An antibody Fv against a NIPSNAP domain-containing protein, one swap at a time

We begin with an antibody Fv of 222 residues, its VH and VL loops spread across a patch of helix, strand and loop on the target, a NIPSNAP domain-containing protein.

Here is the target: MTSQLRIYTMKPGAMEPFVALWREHVVPARAVYGFGVTGSWTTPDGAEFVWVVEFDGDLAAFEAADKAYYDSPERAALPTSPAEYIASMDLRMLAPVA

And here is the starting design: VH: QVQLVQSGAEVKKPGSSVKVSCKASGYISSNRLFHWVRQAPGQGLEWIGYIILNFGIIEYNQKFKDKATITADESTNTAYMELSSLRSEDTAVYYCARLSFPSSYWGQGTLVTVSS VL: DIQMTQSPSTLSASVGDRVTITCSASSSISYVHWYQQKPGKAPKLLIYTTDNLKSGVPARFSGSGSGTEFTLTISSLQPDDFATYYCHQLSISSSTFGQGTKVEVK

The predicted pose of the binder on its target:
Amino acid sequence: MTSQLRIYTMKPGAMEPFVALWREHVVPARAVYGFGVTGSWTTPDGAEFVWVVEFDGDLAAFEAADKAYYDSPERAALPTSPAEYIASMDLRMLAPVA
Amino acid sequence: QVQLVQSGAEVKKPGSSVKVSCKASGYISSNRLFHWVRQAPGQGLEWIGYIILNFGIIEYNQKFKDKATITADESTNTAYMELSSLRSEDTAVYYCARLSFPSSYWGQGTLVTVSS
Amino acid sequence: DIQMTQSPSTLSASVGDRVTITCSASSSISYVHWYQQKPGKAPKLLIYTTDNLKSGVPARFSGSGSGTEFTLTISSLQPDDFATYYCHQLSISSSTFGQGTKVEVK
Repeated sequence: MTSQLRIYTMKPGAMEPFVALWREHVVPARAVYGFGVTGSWTTPDGAEFVWVVEFDGDLAAFEAADKAYYDSPERAALPTSPAEYIASMDLRMLAPVA
Repeated sequence: QVQLVQSGAEVKKPGSSVKVSCKASGYISSNRLFHWVRQAPGQGLEWIGYIILNFGIIEYNQKFKDKATITADESTNTAYMELSSLRSEDTAVYYCARLSFPSSYWGQGTLVTVSS
Repeated sequence: DIQMTQSPSTLSASVGDRVTITCSASSSISYVHWYQQKPGKAPKLLIYTTDNLKSGVPARFSGSGSGTEFTLTISSLQPDDFATYYCHQLSISSSTFGQGTKVEVK
């Protein structure tokens, strides 16, 4: 299992339309390419969207699936670019704590 | 490690309905995507639809939109498919599957026979 | 709606033969997956994302293609390879299998 933490600082007013895009388009597209969502949250001030993607494989398998997803027609066909909503991103690979 | 166990074979009369279950056990990734696929005797594979259990997101093959109803119980990792208004041409083996490549897990299949 | 058409529908072959099965999509797609199915059994994944061999599948199986045309190849047919083969397209909104290719003893 390989997991990635994704922290998005949202532009003003962007959280609600971003979550709608994410739930309707990003979640199913990730699922088709083998990713799961371990969890999703907002911070109490409403400024950040936080989620964890997971892939049932090692880092190399995760990276291959991630490339397939980002190169996909499904990702290219999103009705709105996520970049319109996101001010900045912090993406971190995770290791499990046994 | 993952097992998909489906409910047993059913014999039904035309016009009735049937509900097939698919329970996932063993280690299950956070990808909760379940597909339903049917295979009529001597025929090929036909995709019916999918559900993403933890989001309740469902997609149907347009052909089956008025025939099949896909539901789930997230707490038991169980997907369900109900077939309504059964006809003899609905006689098939119905599979559930988890197709999150490279992972591919299939249930054992549920034979639904529709005869008068 | 993407239609997937396999050719041939039935193929008679002998052990040791090179077998080629084609799959044509009605419009351009990124990837196909290939399955083997034996009577009374669920399908088994052989090739995913066009050309990636599933772990534990013999190296005599390979996949290739792009756009609308995709190929499964068995370099030297073995007795265990007499089965039906399906190509598969999967997207967010649809999933389509080819009609299948039965590989049978000549």

Every structure and every effect on binding that follows is computed, not measured. Residues are numbered sequentially along each chain, without an antibody numbering scheme.

In the starting pose, CDR-H1 supplies the polar contacts: VH Ser30 hydrogen-bonds to target Glu54, and VH Asn31 to the backbone of target Ala31 and Phe35. From CDR-H2, VH Phe55 rests against target Trp22, Arg23, Val27 and Val37, while VH Ile52 and Ile57 cover target Pro28. In CDR-H3, VH Pro102 meets the target's own Phe55. VL Tyr31, Leu90 and Ile92 lie along helical surface that includes target Pro28, Val32 and Tyr33.

Our first mutant is VL Ser30→Thr, and from what the model says, it likely has no effect on binding. This CDR-L1 serine leans on target Pro73, in a helix, and threonine does the same. Both are small and carry a hydroxyl, and the added methyl group finds no new partner. The starting design remains the running best.

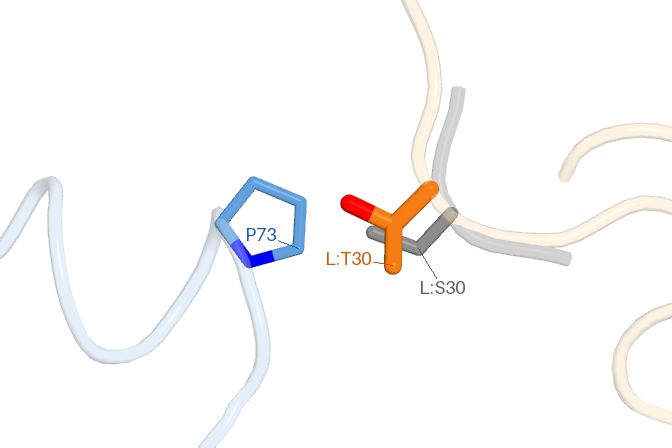
VL Ser30→Thr beside target Pro73, with the old side chain in gray, the new one in orange and the target in blue. Throughout, dashed lines are the polar contacts of just the one model drawn; the discussion ignores those that don't recur across predictions.

In comparison to the running best, the mutant carrying VH Arg32→Phe shows a gain in predicted affinity. Neither side chain makes a steady contact with the target, but the neighbours in CDR-H1 rearrange. VH Tyr27 leaves target Met1 to lie against target Glu54 and hydrogen-bond to it. VH Ser30 gives up its own bond to that glutamate, and VH Ser29 takes over its contact with target Gly36. So the benefit may be indirect, with an aromatic ring in place of a flexible, charged chain helping the loop settle differently. We carry this swap forward.

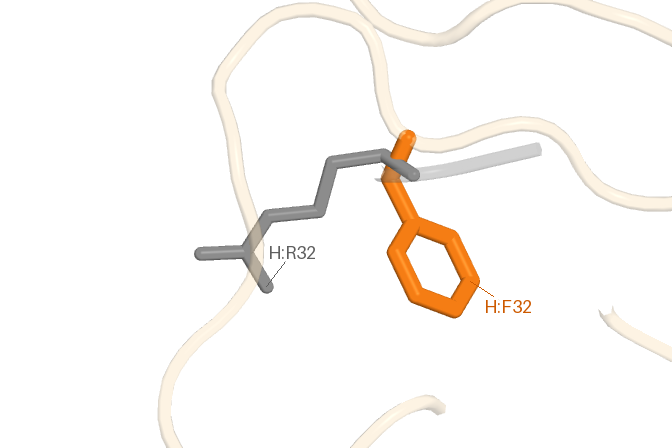
VH Arg32→Phe, with no target residue near enough to be drawn.

Relative to this new running best, VH Phe55→Leu is predicted to make a poorer binder. The phenylalanine in CDR-H2 spans target Trp22, Arg23 and Val27 on a helix, whereas leucine loses these and touches target Pro28 instead. Contacts appear elsewhere, including one between VH Leu33 and target Val32, without making up the difference. Leucine is hydrophobic too, which suggests that this patch needs the reach and flat face of a ring. We keep the phenylalanine.

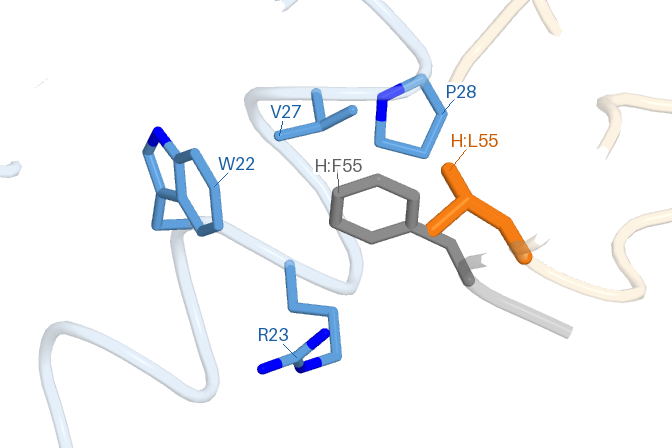
VH Phe55→Leu with target Trp22, Arg23, Val27 and Pro28.

With VH Asn31→Val, the modelled grip on the target loosens sharply. In the running best, this CDR-H1 asparagine nestles against target Val27, Gly36 and Val37, and hydrogen-bonds to the backbone of target Phe35 and Val37. Valine still touches the target valines, but its side chain cannot donate or accept a hydrogen bond, and those bonds disappear. VH Ser29 also loses target Gly36, and VH Phe55 loses target Trp22. The likely cost is leaving target backbone groups without their partner, and the swap is dropped.

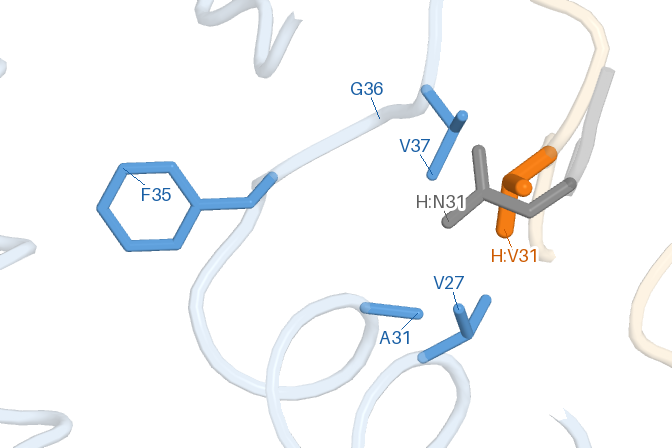
VH Asn31→Val among target Val27, Ala31, Phe35, Gly36 and Val37.

Within the binder, the VH Ser29→Phe swap does not appreciably alter predicted affinity. Serine sits against target Gly36, on a strand, while phenylalanine finds no lasting partner. Around it, CDR-H1 trades contacts: VH Ser30 loses its hydrogen bonds to target Val37, but VH Asn31 gains one to target Glu54, and VH Phe32 reaches target Gly34 and Phe35. The gains and losses may roughly cancel, and the running best stays as it is.

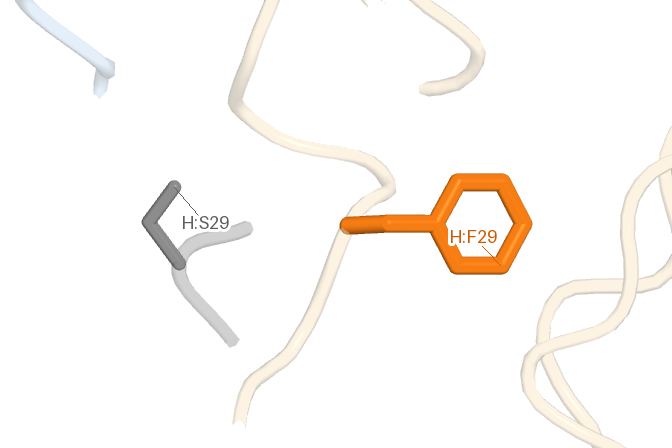
VH Ser29→Phe, with the old binder laid onto the new pose and no target residue close enough to be drawn.

From what the model says, VH Ser100→Val likely diminishes binding a great deal. This CDR-H3 serine only grazes Gly34, in a target loop, and valine presses against it. Next door, VH Phe101 loses target Tyr33 and VH Pro102 loses target Asp56, although the loop picks up other contacts. A plausible reading is that the branched side chain is too bulky here and nudges its neighbours out of place, so closer contact at one position need not help the whole. Serine stays.

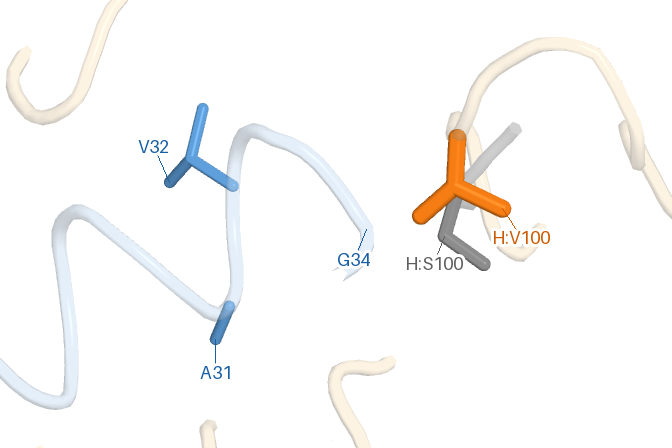
VH Ser100→Val next to target Ala31, Val32 and Gly34.

Compared with the running best, the mutant carrying VH Phe55→Ala shows a loss of predicted affinity. Cutting the side chain back to a methyl group removes its contacts with target Trp22, Arg23 and Val27, and alanine makes no steady ones of its own. VL Tyr31 also comes away from target Tyr33. Taken with the leucine mutant, this suggests that smaller aliphatic side chains cannot cover this face of the helix. The ring is retained.

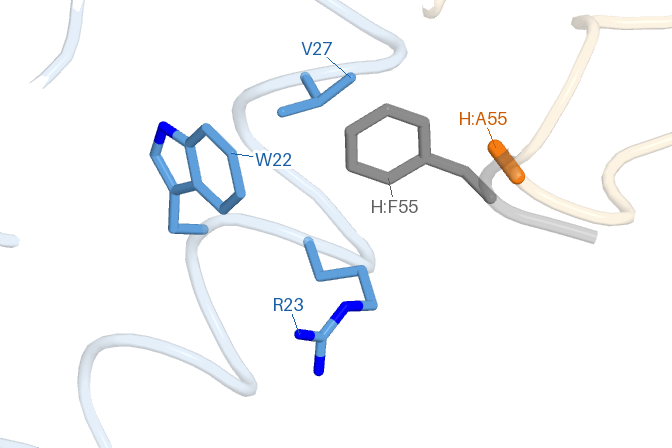
VH Phe55→Ala with target Trp22, Arg23 and Val27.

Against the running best, VH Asn31→Arg makes the Fv a poorer binder in the model. Arginine touches target Val37 and Thr38 and forms a salt bridge with target Glu54, which sounds attractive. But the asparagine's hydrogen bonds to the target backbone are gone, as are those between VH Ser30 and target Val37. A long chain reaching for a charge apparently cannot replace a short amide fitted against the strand. We leave this swap behind.

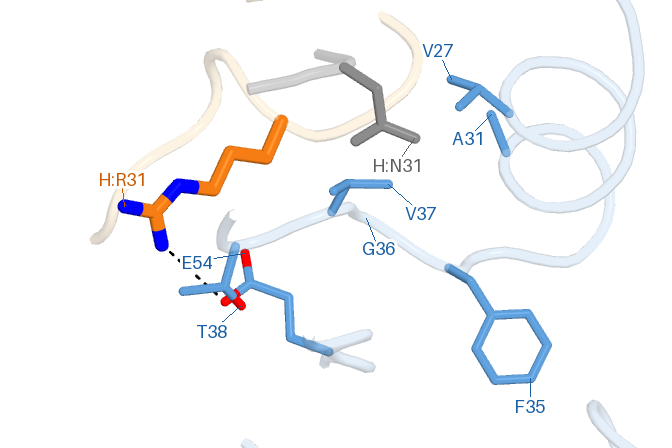
VH Asn31→Arg among target residues including Phe35, Val37, Thr38 and Glu54.

The predicted grip of the VH Ile52→Gln mutant neither tightens nor loosens. Isoleucine, in CDR-H2, rests on target Pro28, while the more polar glutamine only brushes target Val27 and Pro28. Elsewhere, VH Phe101 gains target Gly34, and VH Asn31 loses its hydrogen bond to target Phe35 while keeping the one to target Val37. Close hydrophobic contact from this position seems not to be essential, but with nothing gained, isoleucine stays.

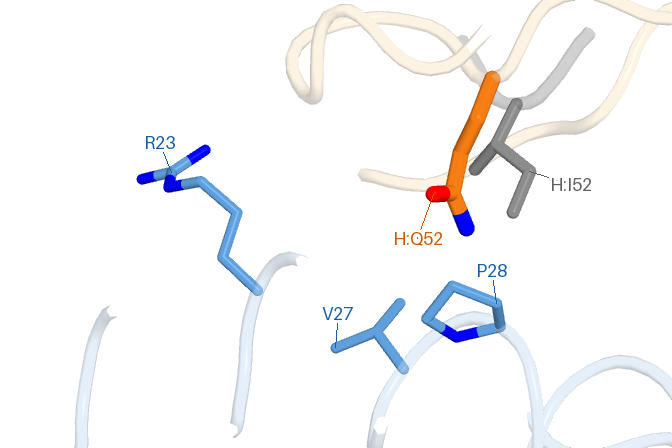
VH Ile52→Gln near target Arg23, Val27 and Pro28.

Within the binder, the VH Asn31→Tyr swap greatly decreases predicted affinity. The model cannot place this mutant on the target with any confidence, so we have no new contacts to interpret. A large ring may simply not fit where asparagine tucks against the target backbone. Valine, arginine and tyrosine differ widely and all fare worse, which points to the asparagine's combination of small size and hydrogen bonding. We keep it.

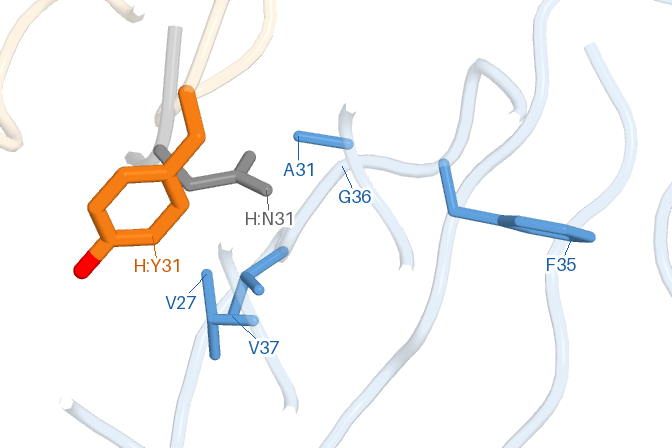
VH Asn31→Tyr with target Val27, Ala31, Phe35, Gly36 and Val37.

According to the model, VH Asn54→Val likely diminishes binding. This CDR-H2 asparagine has only a glancing contact with target Arg23, and valine has no steady contact at all, so the contacts explain little. Asparagine can adopt backbone angles in turns that valine tolerates poorly, and that could matter right beside VH Phe55, but this is conjecture. The running best is unchanged.

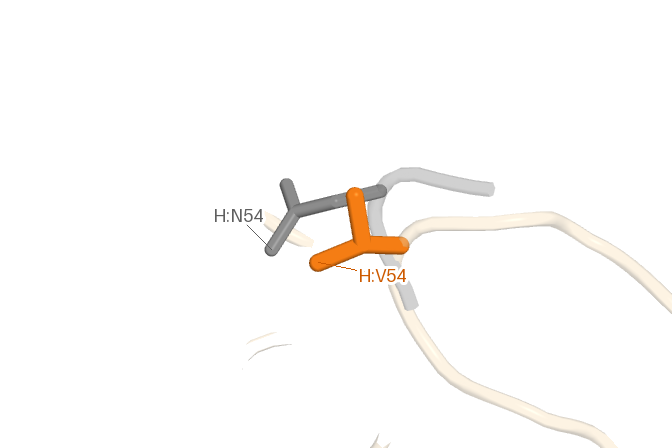
VH Asn54→Val, with no target residue within drawing distance.

In comparison to the running best, the mutant carrying VH Ser29→Asp shows a large loss of computed affinity. Aspartate keeps the serine's contact with target Gly36, but it brings a negative charge close to target Glu54, and repulsion between the carboxylates is a likely cause. Farther off, VH Phe55 loses target Trp22 and VH Phe101 loses target Tyr33, so the disturbance may spread across the interface. We set this swap aside.

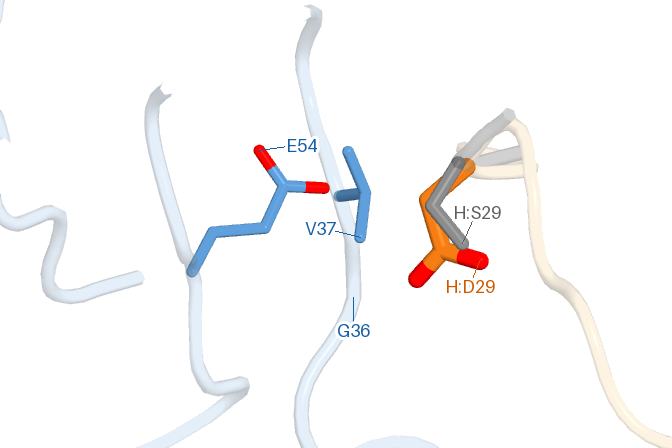
VH Ser29→Asp beside target Gly36, Val37 and Glu54.

Relative to the running best, VH Tyr27→Glu is expected to make a far poorer binder. The tyrosine in CDR-H1 lies against target Glu54 and hydrogen-bonds to it. Glutamate does neither, and merely skims target Met1. VH Pro102 also loses target Asp56, and VL Tyr31 loses target Tyr33. The swap probably costs twice, removing a good partner for the target's glutamate and offering a like charge in its place. Tyrosine stays.

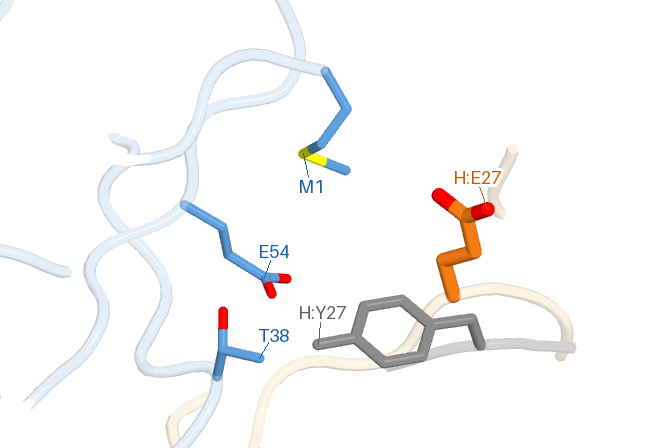
VH Tyr27→Glu with target Met1, Thr38 and Glu54.

With VH Ser29→Tyr, the predicted grip on the target loosens markedly. Tyrosine keeps the contact with target Gly36 and adds target Glu54, and other contacts are gained elsewhere, so the contacts alone do not explain the result. Nor can size be the whole story, since phenylalanine is tolerated here. Perhaps it matters that phenylalanine stays clear of the target while tyrosine crowds the glutamate. We stay with serine.

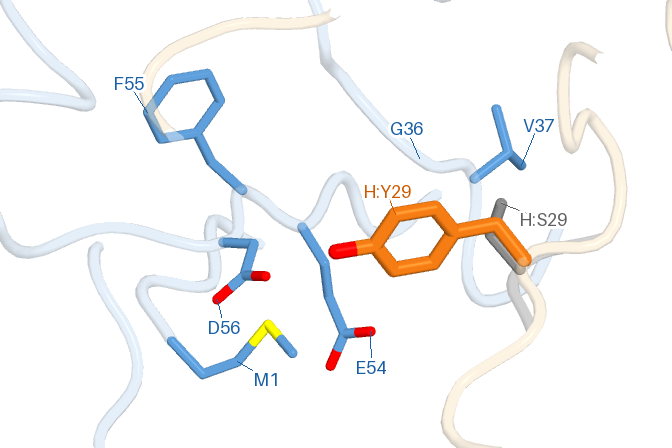
VH Ser29→Tyr among target Met1, Gly36, Val37, Glu54, Phe55 and Asp56.

Within the binder, the VH Leu33→Ala swap increases predicted affinity for the target. Leucine, in CDR-H1, touches target Ala31 on a helix, whereas alanine makes no steady contact, and nothing new appears elsewhere. The contacts therefore do not account for the gain. One possibility is that the smaller side chain relieves crowding and lets the surrounding loops sit more comfortably. This mutant becomes the running best.

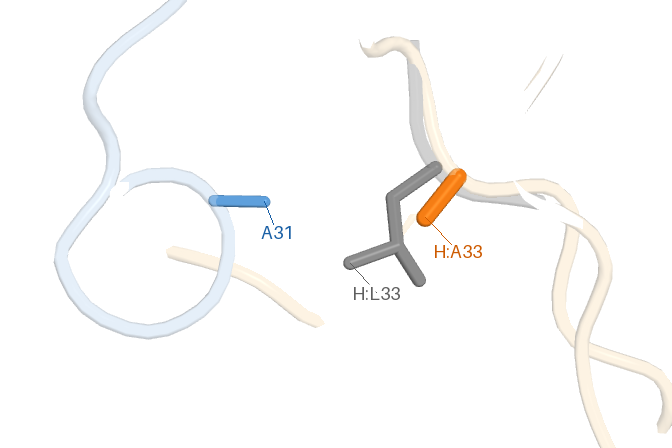
VH Leu33→Ala beside target Ala31.

That brings us to the best design overall, which carries VH Arg32→Phe and VH Leu33→Ala. It is predicted to bind far better than the starting design, and its interface is modelled with confidence.

Here is its sequence: VH: QVQLVQSGAEVKKPGSSVKVSCKASGYISSNFAFHWVRQAPGQGLEWIGYIILNFGIIEYNQKFKDKATITADESTNTAYMELSSLRSEDTAVYYCARLSFPSSYWGQGTLVTVSS VL: DIQMTQSPSTLSASVGDRVTITCSASSSISYVHWYQQKPGKAPKLLIYTTDNLKSGVPARFSGSGSGTEFTLTISSLQPDDFATYYCHQLSISSSTFGQGTKVEVK

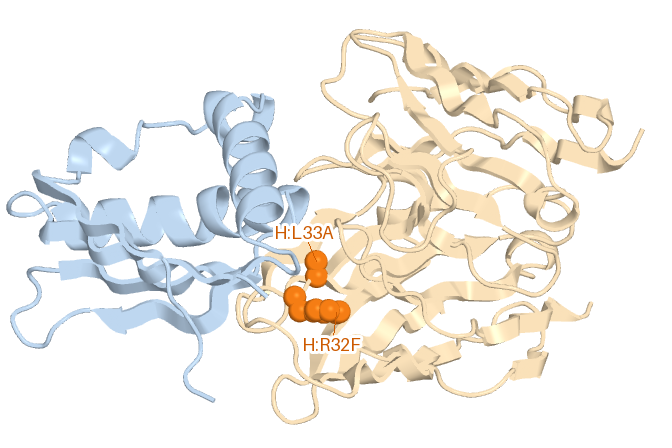
The whole final complex, with the target in pale blue, the binder in pale orange and the changed side chains, VH Phe32 and Ala33, as orange spheres.

So what does this target want from a binder? The predictions favor a CDR-H1 fitted closely to the target's backbone, with a small amide at VH Asn31 bonding to target Phe35 and Val37, VH Ser30 pairing with target Val37, and a small, neutral VH Ser29 against target Gly36. They favor a hydrogen-bonding ring at VH Tyr27 for target Glu54, and a broad aromatic face at VH Phe55 over target Trp22, Arg23 and Val27.

Around these, hydrophobic and aromatic side chains cover the helical surface at target Pro28, Val32 and Tyr33: VH Ile52, Ile57 and Phe101, with VL Tyr31, Leu90 and Ile92. VH Pro102 and Ser103 meet target Asp56. Of this group only VH Ile52 is tested, and it tolerates glutamine.

The predictions disfavor acidic side chains at VH 27 and 29, near target Glu54, as well as tyrosine at VH 29, valine at VH 54 or 100, smaller aliphatic residues at VH 55, and every replacement tried for VH Asn31. And they favor phenylalanine at VH 32 and alanine at VH 33, neither of which steadily touches the target. The approach they support is to preserve the main contacts and adjust the residues beside them.